Target, the C-terminal domain-containing bacterial capsular polysaccharide assembling protein CapF: MLEIFELADTGDARGSSFGPPPDFFAERFPLGDLHLTTVLPGAVRGNHFHLERHELLTVLSTGPWSLHWDEGEGTAVHTRAFGPGAVLIRVPLRASHAVRNDGTTPLQVIGMTDGPFDPARPDAYPRDVV

Starting nanobody, numbered sequentially along its chain: QVQLQESGGGLVQAGGSLRLSCAASGRTSNIYVVGWFRKAPGKEREFVAAIRWSSGYTYYADSVKGRFAFSRDNAKNTVYLQMNSLKPEDTAVYYCVALLEPGYGGGSRGTYDYWGQGTQVTVSS

The two are predicted to dock like this:
Amino acid sequence: MLEIFELADTGDARGSSFGPPPDFFAERFPLGDLHLTTVLPGAVRGNHFHLERHELLTVLSTGPWSLHWDEGEGTAVHTRAFGPGAVLIRVPLRASHAVRNDGTTPLQVIGMTDGPFDPARPDAYPRDVV
Amino acid sequence: QVQLQESGGGLVQAGGSLRLSCAASGRTSNIYVVGWFRKAPGKEREFVAAIRWSSGYTYYADSVKGRFAFSRDNAKNTVYLQMNSLKPEDTAVYYCVALLEPGYGGGSRGTYDYWGQGTQVTVSS
Repeated sequence: MLEIFELADTGDARGSSFGPPPDFFAERFPLGDLHLTTVLPGAVRGNHFHLERHELLTVLSTGPWSLHWDEGEGTAVHTRAFGPGAVLIRVPLRASHAVRNDGTTPLQVIGMTDGPFDPARPDAYPRDVV
Repeated sequence: QVQLQESGGGLVQAGGSLRLSCAASGRTSNIYVVGWFRKAPGKEREFVAAIRWSSGYTYYADSVKGRFAFSRDNAKNTVYLQMNSLKPEDTAVYYCVALLEPGYGGGSRGTYDYWGQGTQVTVSS
């Protein structure tokens, strides 16, 4: 199942600072690839799933946004709204997922996968959840 | 949309060289990977080489490593495949391909988003 971790802001007058929960990486995540993307107001990023690579997403937003996901083909679509802050998400295999920016400022998504990009067989498949 | 135009194919003797070009046009700002696949008669399409657009990191199929070199011209949205020490088994139609950044709703189906028309490479003995 997809797992959601809202991160505590441990920042100060210089700005925000966020980190994962204690022991989050007690189970190893072998980093194979990393993507940084911007989601503009009203835009949607994602609507895809992986068959071979697990994904960690970090969303940083200064406004409202929502996560949309399923747990595989033919399964129910879930939606959860969020406010400003940072959220860390574990995406299992076959779970399609999307981030929608419901606010008026850009938000940032960092995606990490546990295997390298394979240019002979790209591991990303479309399925709309929003 | 992205359009891909190949050039540089032709006939060459074994041991010779050719340089393929692929010019990308249209909405190219979202390109993640550009690459080459080839199709020989009686064989399935196979991966040849690719370049990750932002970093310039290159990938090669084992059958071409050390003989083919991938490069790009940052100013022209053009990539090049230098093919050296060509063998008869390199004979194929070569297709330029493009994959858009992950996270777009029209993503891949386990394959590349855009394909060129192909350019014939023939290596004679």

All structures and outcomes here were computed, and none was checked by experiment.

## Step 1: R52Q

R52Q replaced the binder's CDR2 arginine, which formed a salt bridge with target Asp33. The modelled interface held about level, and the starting design remained the running best. Gln52 found no stable partner, and binder Pro102 left target His35. The salt bridge appeared dispensable in this design.

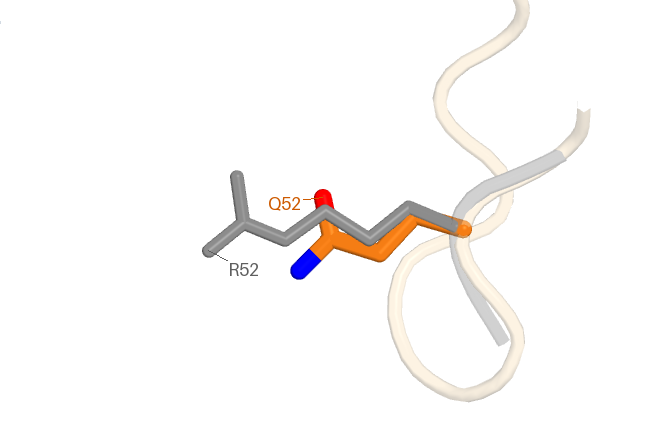
R52Q, with the old binder laid onto the new pose, the old side chain gray and the new one orange; target residues, blue in these close-ups, are too distant to be drawn. Here and below, any dashes link polar atoms that lie close in one sampled model; some don't hold up in repeat predictions, and the text doesn't count them.

## Step 2: Y32N

Binder Tyr32 in CDR1 hydrogen-bonded to target Asp33 and lay against target His35 and Phe117. With Y32N, the modelled interface deteriorated, and the edit was dropped. The variant could not be placed reliably, perhaps because a short amide could not cover the surface the ring had.

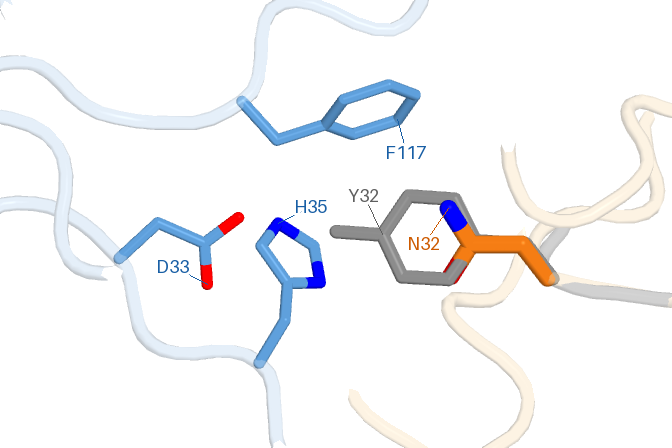
Y32N laid onto the earlier pose, with target Asp33, His35 and Phe117.

## Step 3: T58L and G106P

T58L in CDR2 and G106P in CDR3 changed residues with no lasting hold on the target. The modelled interface improved, and the pair entered the running best. Neither new residue made a stable contact, so contacts did not explain the gain. Proline may have stiffened the loop, but neither edit was tested alone.

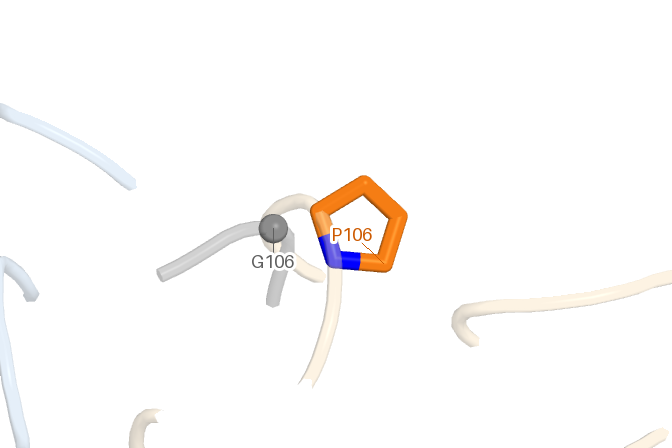
G106P, with no target residue near enough to be drawn.

## Step 4: L99F

L99F enlarged the CDR3 leucine that rested against target Phe117 and Pro122. The modelled interface deteriorated, so leucine stayed. Phe99 kept target Pro122 and reached Ala124 but lost Phe117, while a backbone hydrogen bond between binder Gly110 and target Ala124 disappeared. The ring probably fitted this space less well.

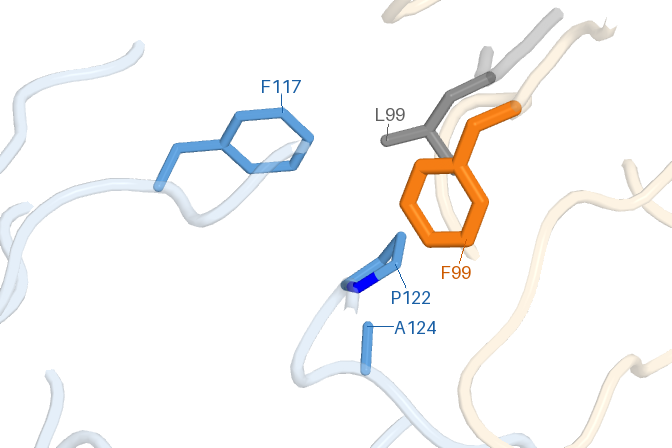
L99F with target Phe117, Pro122 and Ala124.

## Step 5: Y32F

Y32F removed the hydroxyl from binder Tyr32, the partner of target Asp33, His35 and Phe117. The modelled interface was essentially unchanged, and tyrosine was retained. Phe32 touched only target Phe117, and binder Pro102 lost its backbone hydrogen bond to target Arg45. Alongside Y32N, this suggested that the ring mattered more than the hydroxyl.

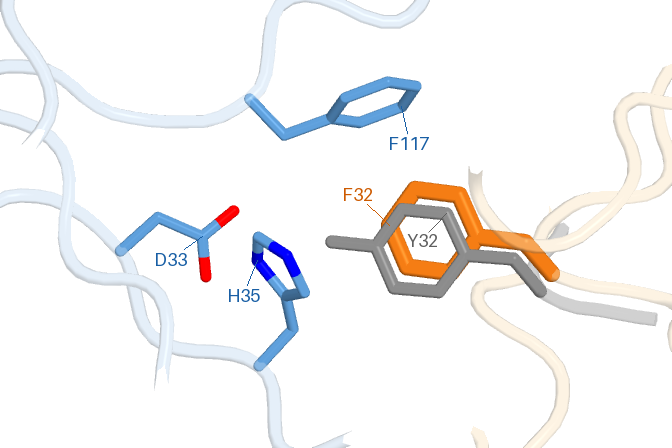
Y32F with target Asp33, His35 and Phe117.

## Step 6: G107D and T111L

G107D and T111L altered CDR3 residues that grazed target Pro126 and Pro122, respectively. Together they made the modelled interface deteriorate and were discarded. Neither new side chain engaged the target, and binder Pro102 lost its backbone hydrogen bond to target Arg45. Either edit might have disturbed the loop's shape.

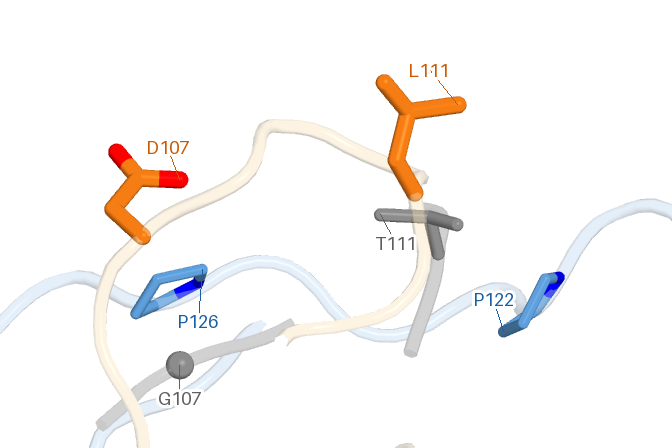
T111L and G107D with target Pro122 and Pro126.

## Step 7: L99V

L99V shortened the binder leucine lying against target Phe117 and Pro122. The modelled interface deteriorated sharply, leaving the running best unchanged. No reliable pose emerged. Valine is also hydrophobic, so the position probably depended on leucine's reach and shape.

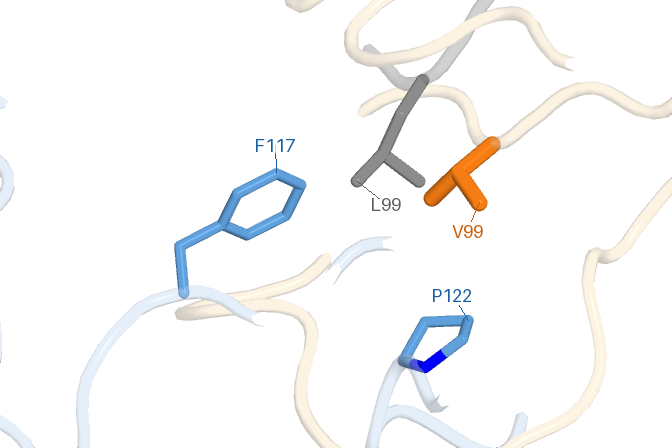
L99V with target Phe117 and Pro122.

## Step 8: T111V and Y112V

T111V and Y112V were applied together in CDR3. Thr111 only brushed target Pro122, whereas Tyr112 lay against target Pro119 and Pro122 and hydrogen-bonded to the Pro119 backbone. A large deterioration of the modelled interface followed, and both were rejected. The binder's placement became uncertain. Losing the tyrosine was the likelier cause, since aromatic rings stack well on proline, but it was not isolated.

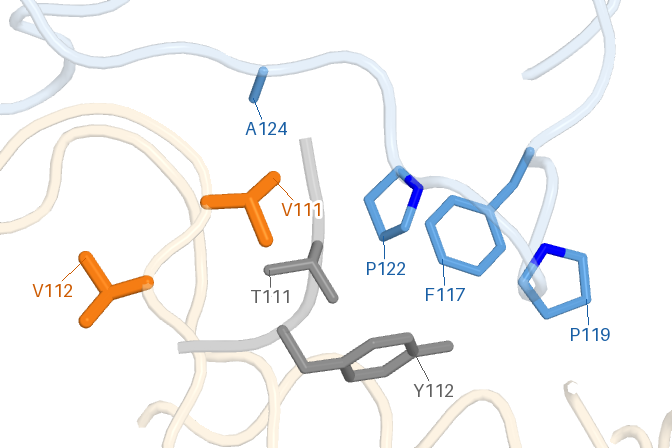
Y112V and T111V laid onto the earlier pose, with target Phe117, Pro119, Pro122 and Ala124.

## Step 9: Y59D

Binder Tyr59 in CDR2 covered target Phe117 and Pro119. Under Y59D, the modelled interface deteriorated severely, and the edit was set aside. The complex had no dependable pose, plausibly because a small, charged side chain suited this nonpolar patch poorly.

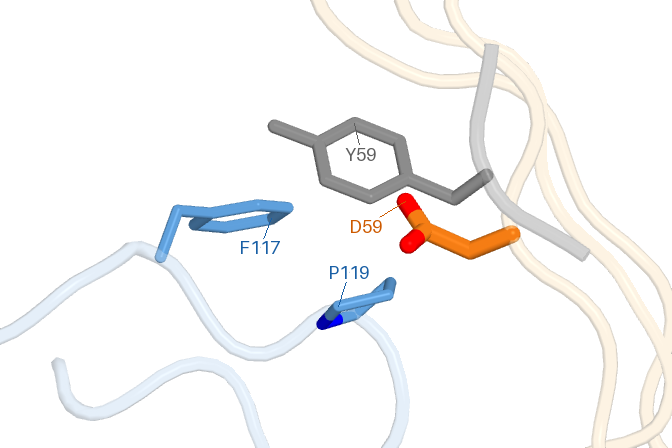
Y59D with target Phe117 and Pro119.

## Step 10: V33T and G103H

V33T changed a CDR1 contact with target Phe117, and G103H changed a CDR3 glycine that skimmed target Val44, Gly46 and His48. The modelled interface deteriorated, and neither edit was kept. Thr33 still met target Phe117, while His103 lay against target Arg45 and Gly46 and hydrogen-bonded to the Gly46 backbone. However, backbone hydrogen bonds from binder Pro102 to target Arg45 and binder Gly110 to target Ala124 were lost. Added polarity beside Phe117 or a shifted loop could have been responsible.

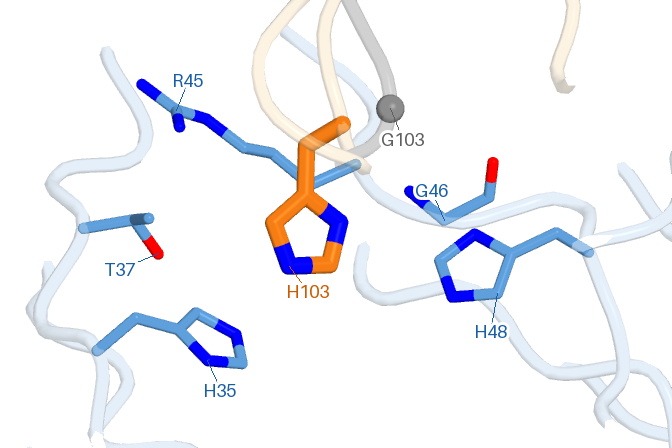
G103H with target His35, Thr37, Arg45, Gly46 and His48.

## Step 11: G103Y

G103Y alone replaced the same glycine, loosely adjacent to target Val44, Gly46 and His48. The modelled interface improved, making this variant the running best. Tyr103 settled against target Ala124, and binder Glu101 gained contact with target His35. The backbone hydrogen bonds lost in step 10 were lost here too, so they were apparently not essential. The ring probably favored a different loop arrangement with better packing.

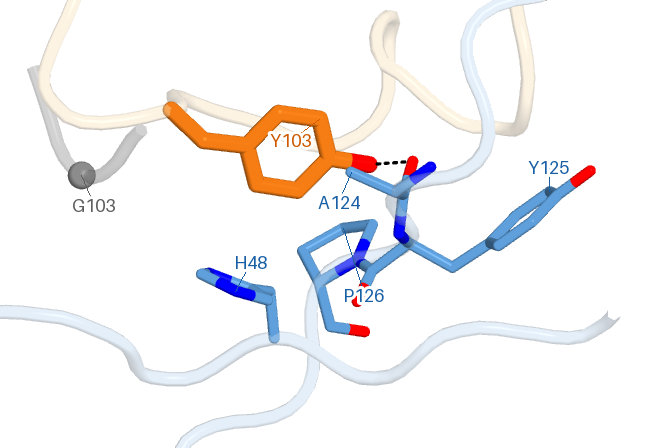
G103Y, with the old binder laid onto the new pose, and target His48, Ala124, Tyr125 and Pro126.

## Step 12: E101Y

E101Y replaced the CDR3 glutamate that touched and hydrogen-bonded to target His35. The modelled interface deteriorated markedly, and the edit went no further. Tyr101 contacted target His35, Thr37 and Arg45 but made no hydrogen bond. Wider contact did not help, possibly because the position suited a smaller, acidic residue.

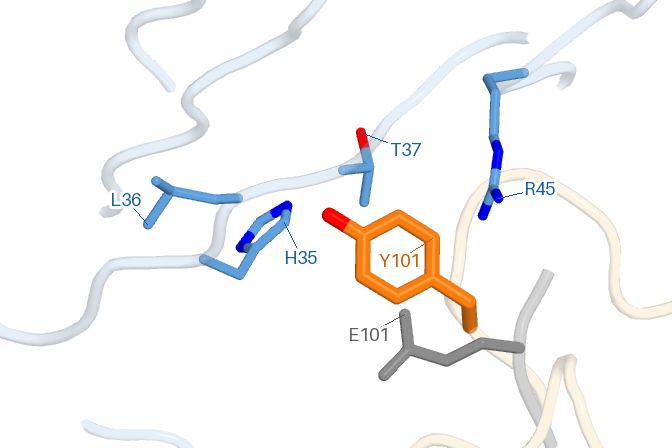
E101Y with target His35, Leu36, Thr37 and Arg45.

## Step 13: A50M and P102K

A50M in CDR2 and P102K in CDR3 lengthened residues in slight contact with target Pro119 and Arg45, respectively. The pair caused the modelled interface to deteriorate greatly and was abandoned. No trustworthy pose was found. Methionine may have crowded target Pro119, or lysine may have been repelled by target Arg45.

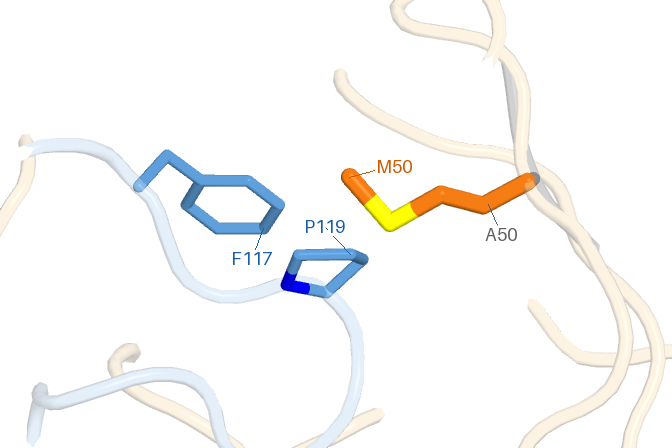
A50M laid onto the earlier pose, with target Phe117 and Pro119.

## Step 14: L99I and Y103R

L99I reshaped the binder's contact with target Phe117 and Pro122, while Y103R replaced the ring resting on target Ala124. The modelled interface deteriorated steeply, and the running best stood. The variant could not be positioned with confidence. Isoleucine branches close to the backbone, as valine did in step 7, which suggested a similar misfit, although the arginine could also have contributed.

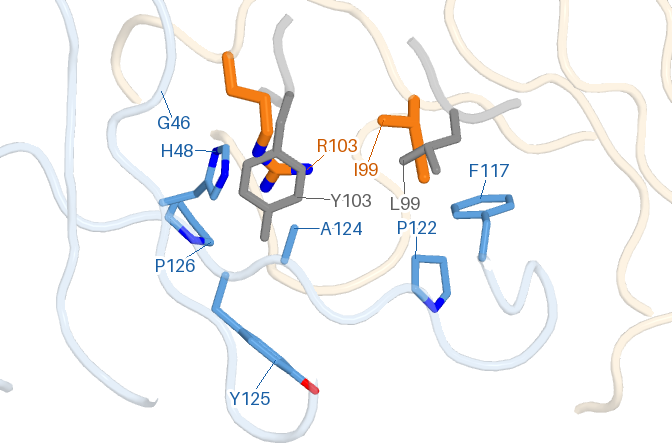
Y103R and L99I with target Gly46, His48, Phe117, Pro122, Ala124, Tyr125 and Pro126.

## Step 15: Y103I and G105H

Y103I replaced the binder tyrosine next to target Ala124, and G105H changed a CDR3 glycine without a regular partner. With both, the modelled interface deteriorated, so neither was carried forward. Neither new residue held on to the target. Loss of the ring's packing or of glycine's flexibility could have accounted for this.

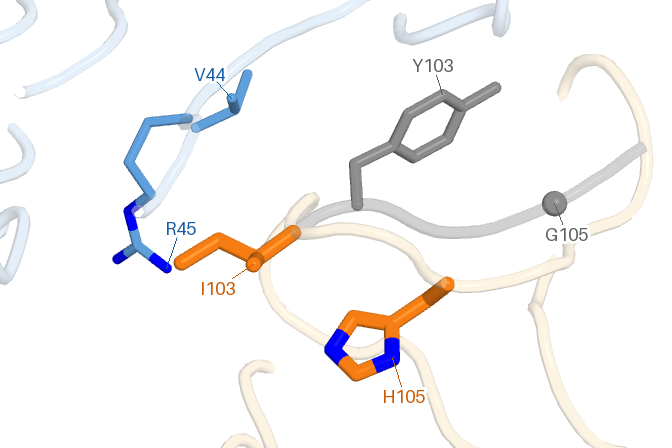
Y103I and G105H, with the old binder laid onto the new pose, and target Val44 and Arg45.

## Step 16: E101D

E101D shortened the acidic binder side chain that lay against target His35 and hydrogen-bonded to it. The modelled interface improved, and the edit joined the running best. Asp101 itself made no persistent contact. Binder Tyr104, however, gained packing against target Thr37, a hydrogen bond to the Thr38 backbone and a backbone-to-backbone bond with Gly46. The shorter residue probably let the loop seat more closely, consistent with the poor result for bulky Tyr101.

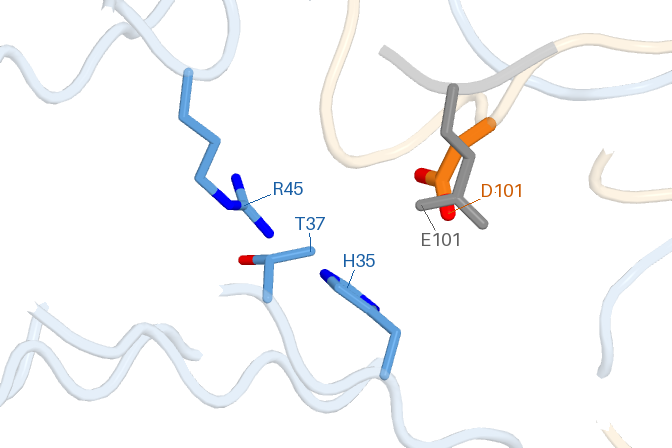
E101D with target His35, Thr37 and Arg45.

## Step 17: G110I

G110I added a branched side chain to a CDR3 glycine lightly touching target Arg121, Pro122, Ala124 and Tyr125. The modelled interface deteriorated heavily, and glycine was kept. Ile110 met target Tyr125, but binder Tyr104 lost target Thr37 and Gly46, and binder Gly105 lost its backbone hydrogen bond to target His48. The added bulk likely displaced the loop.

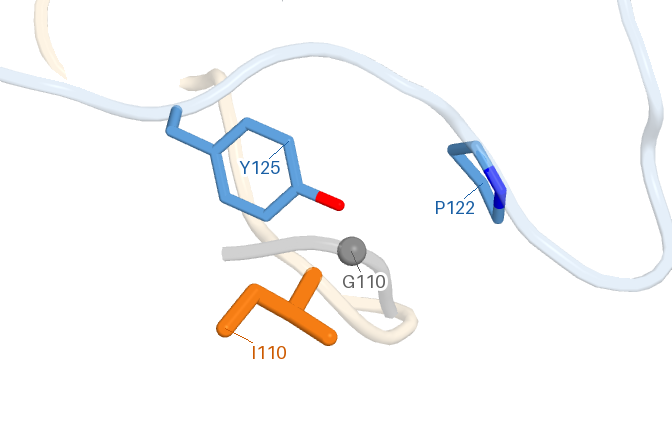
G110I with target Pro122 and Tyr125.

## Final design and target preferences

The best design came from step 16 and carried T58L, E101D, G103Y and G106P. Its modelled interface was confidently predicted and had improved greatly over the start.

Final sequence: QVQLQESGGGLVQAGGSLRLSCAASGRTSNIYVVGWFRKAPGKEREFVAAIRWSSGYLYYADSVKGRFAFSRDNAKNTVYLQMNSLKPEDTAVYYCVALLDPYYGPGSRGTYDYWGQGTQVTVSS

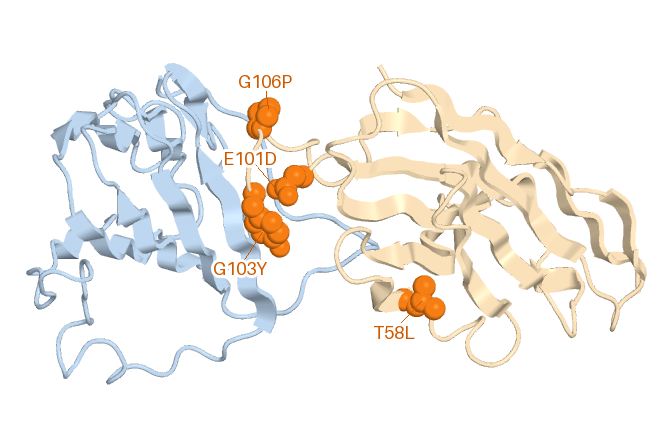
The final complex, with the target pale blue, the binder pale orange and side chains that differ from the start as orange spheres.

The predictions favored hydrophobic and aromatic cover over the target loop from Phe117 to Pro122. Binder Tyr32, Val33, Tyr59 and Leu99 surrounded target Phe117, Tyr112 lay across target Pro119 and Pro122, and framework Phe37 and Phe47 met target Ala120. The preferred side chains were an aromatic ring at 32, leucine at 99 and tyrosine at 59 and, less certainly, 112. The salt bridge from binder Arg52 to target Asp33 persisted but seemed optional.

In the rest of CDR3, the predictions favored aspartate at 101, tyrosine at 103 and glycine at 110. In the final pose, binder Tyr103 had moved onto target His35, with a backbone hydrogen bond to Arg45. Binder Tyr104 engaged target Thr37, Thr38, Arg45 and Gly46, and binder Gly105 bonded to target His48. Binder Pro106, Ser108 and Arg109 lined target Ala124 to Pro126, the last two through backbone hydrogen bonds to Ala124.

The predictions disfavored small polar or charged replacements for the rings beside target Phe117, a shorter or bulkier residue at binder position 99, and bulk at 101 or 110. Extra contacts at an edited position were no guarantee of improvement, and the seating of the whole CDR3 loop appeared to matter more.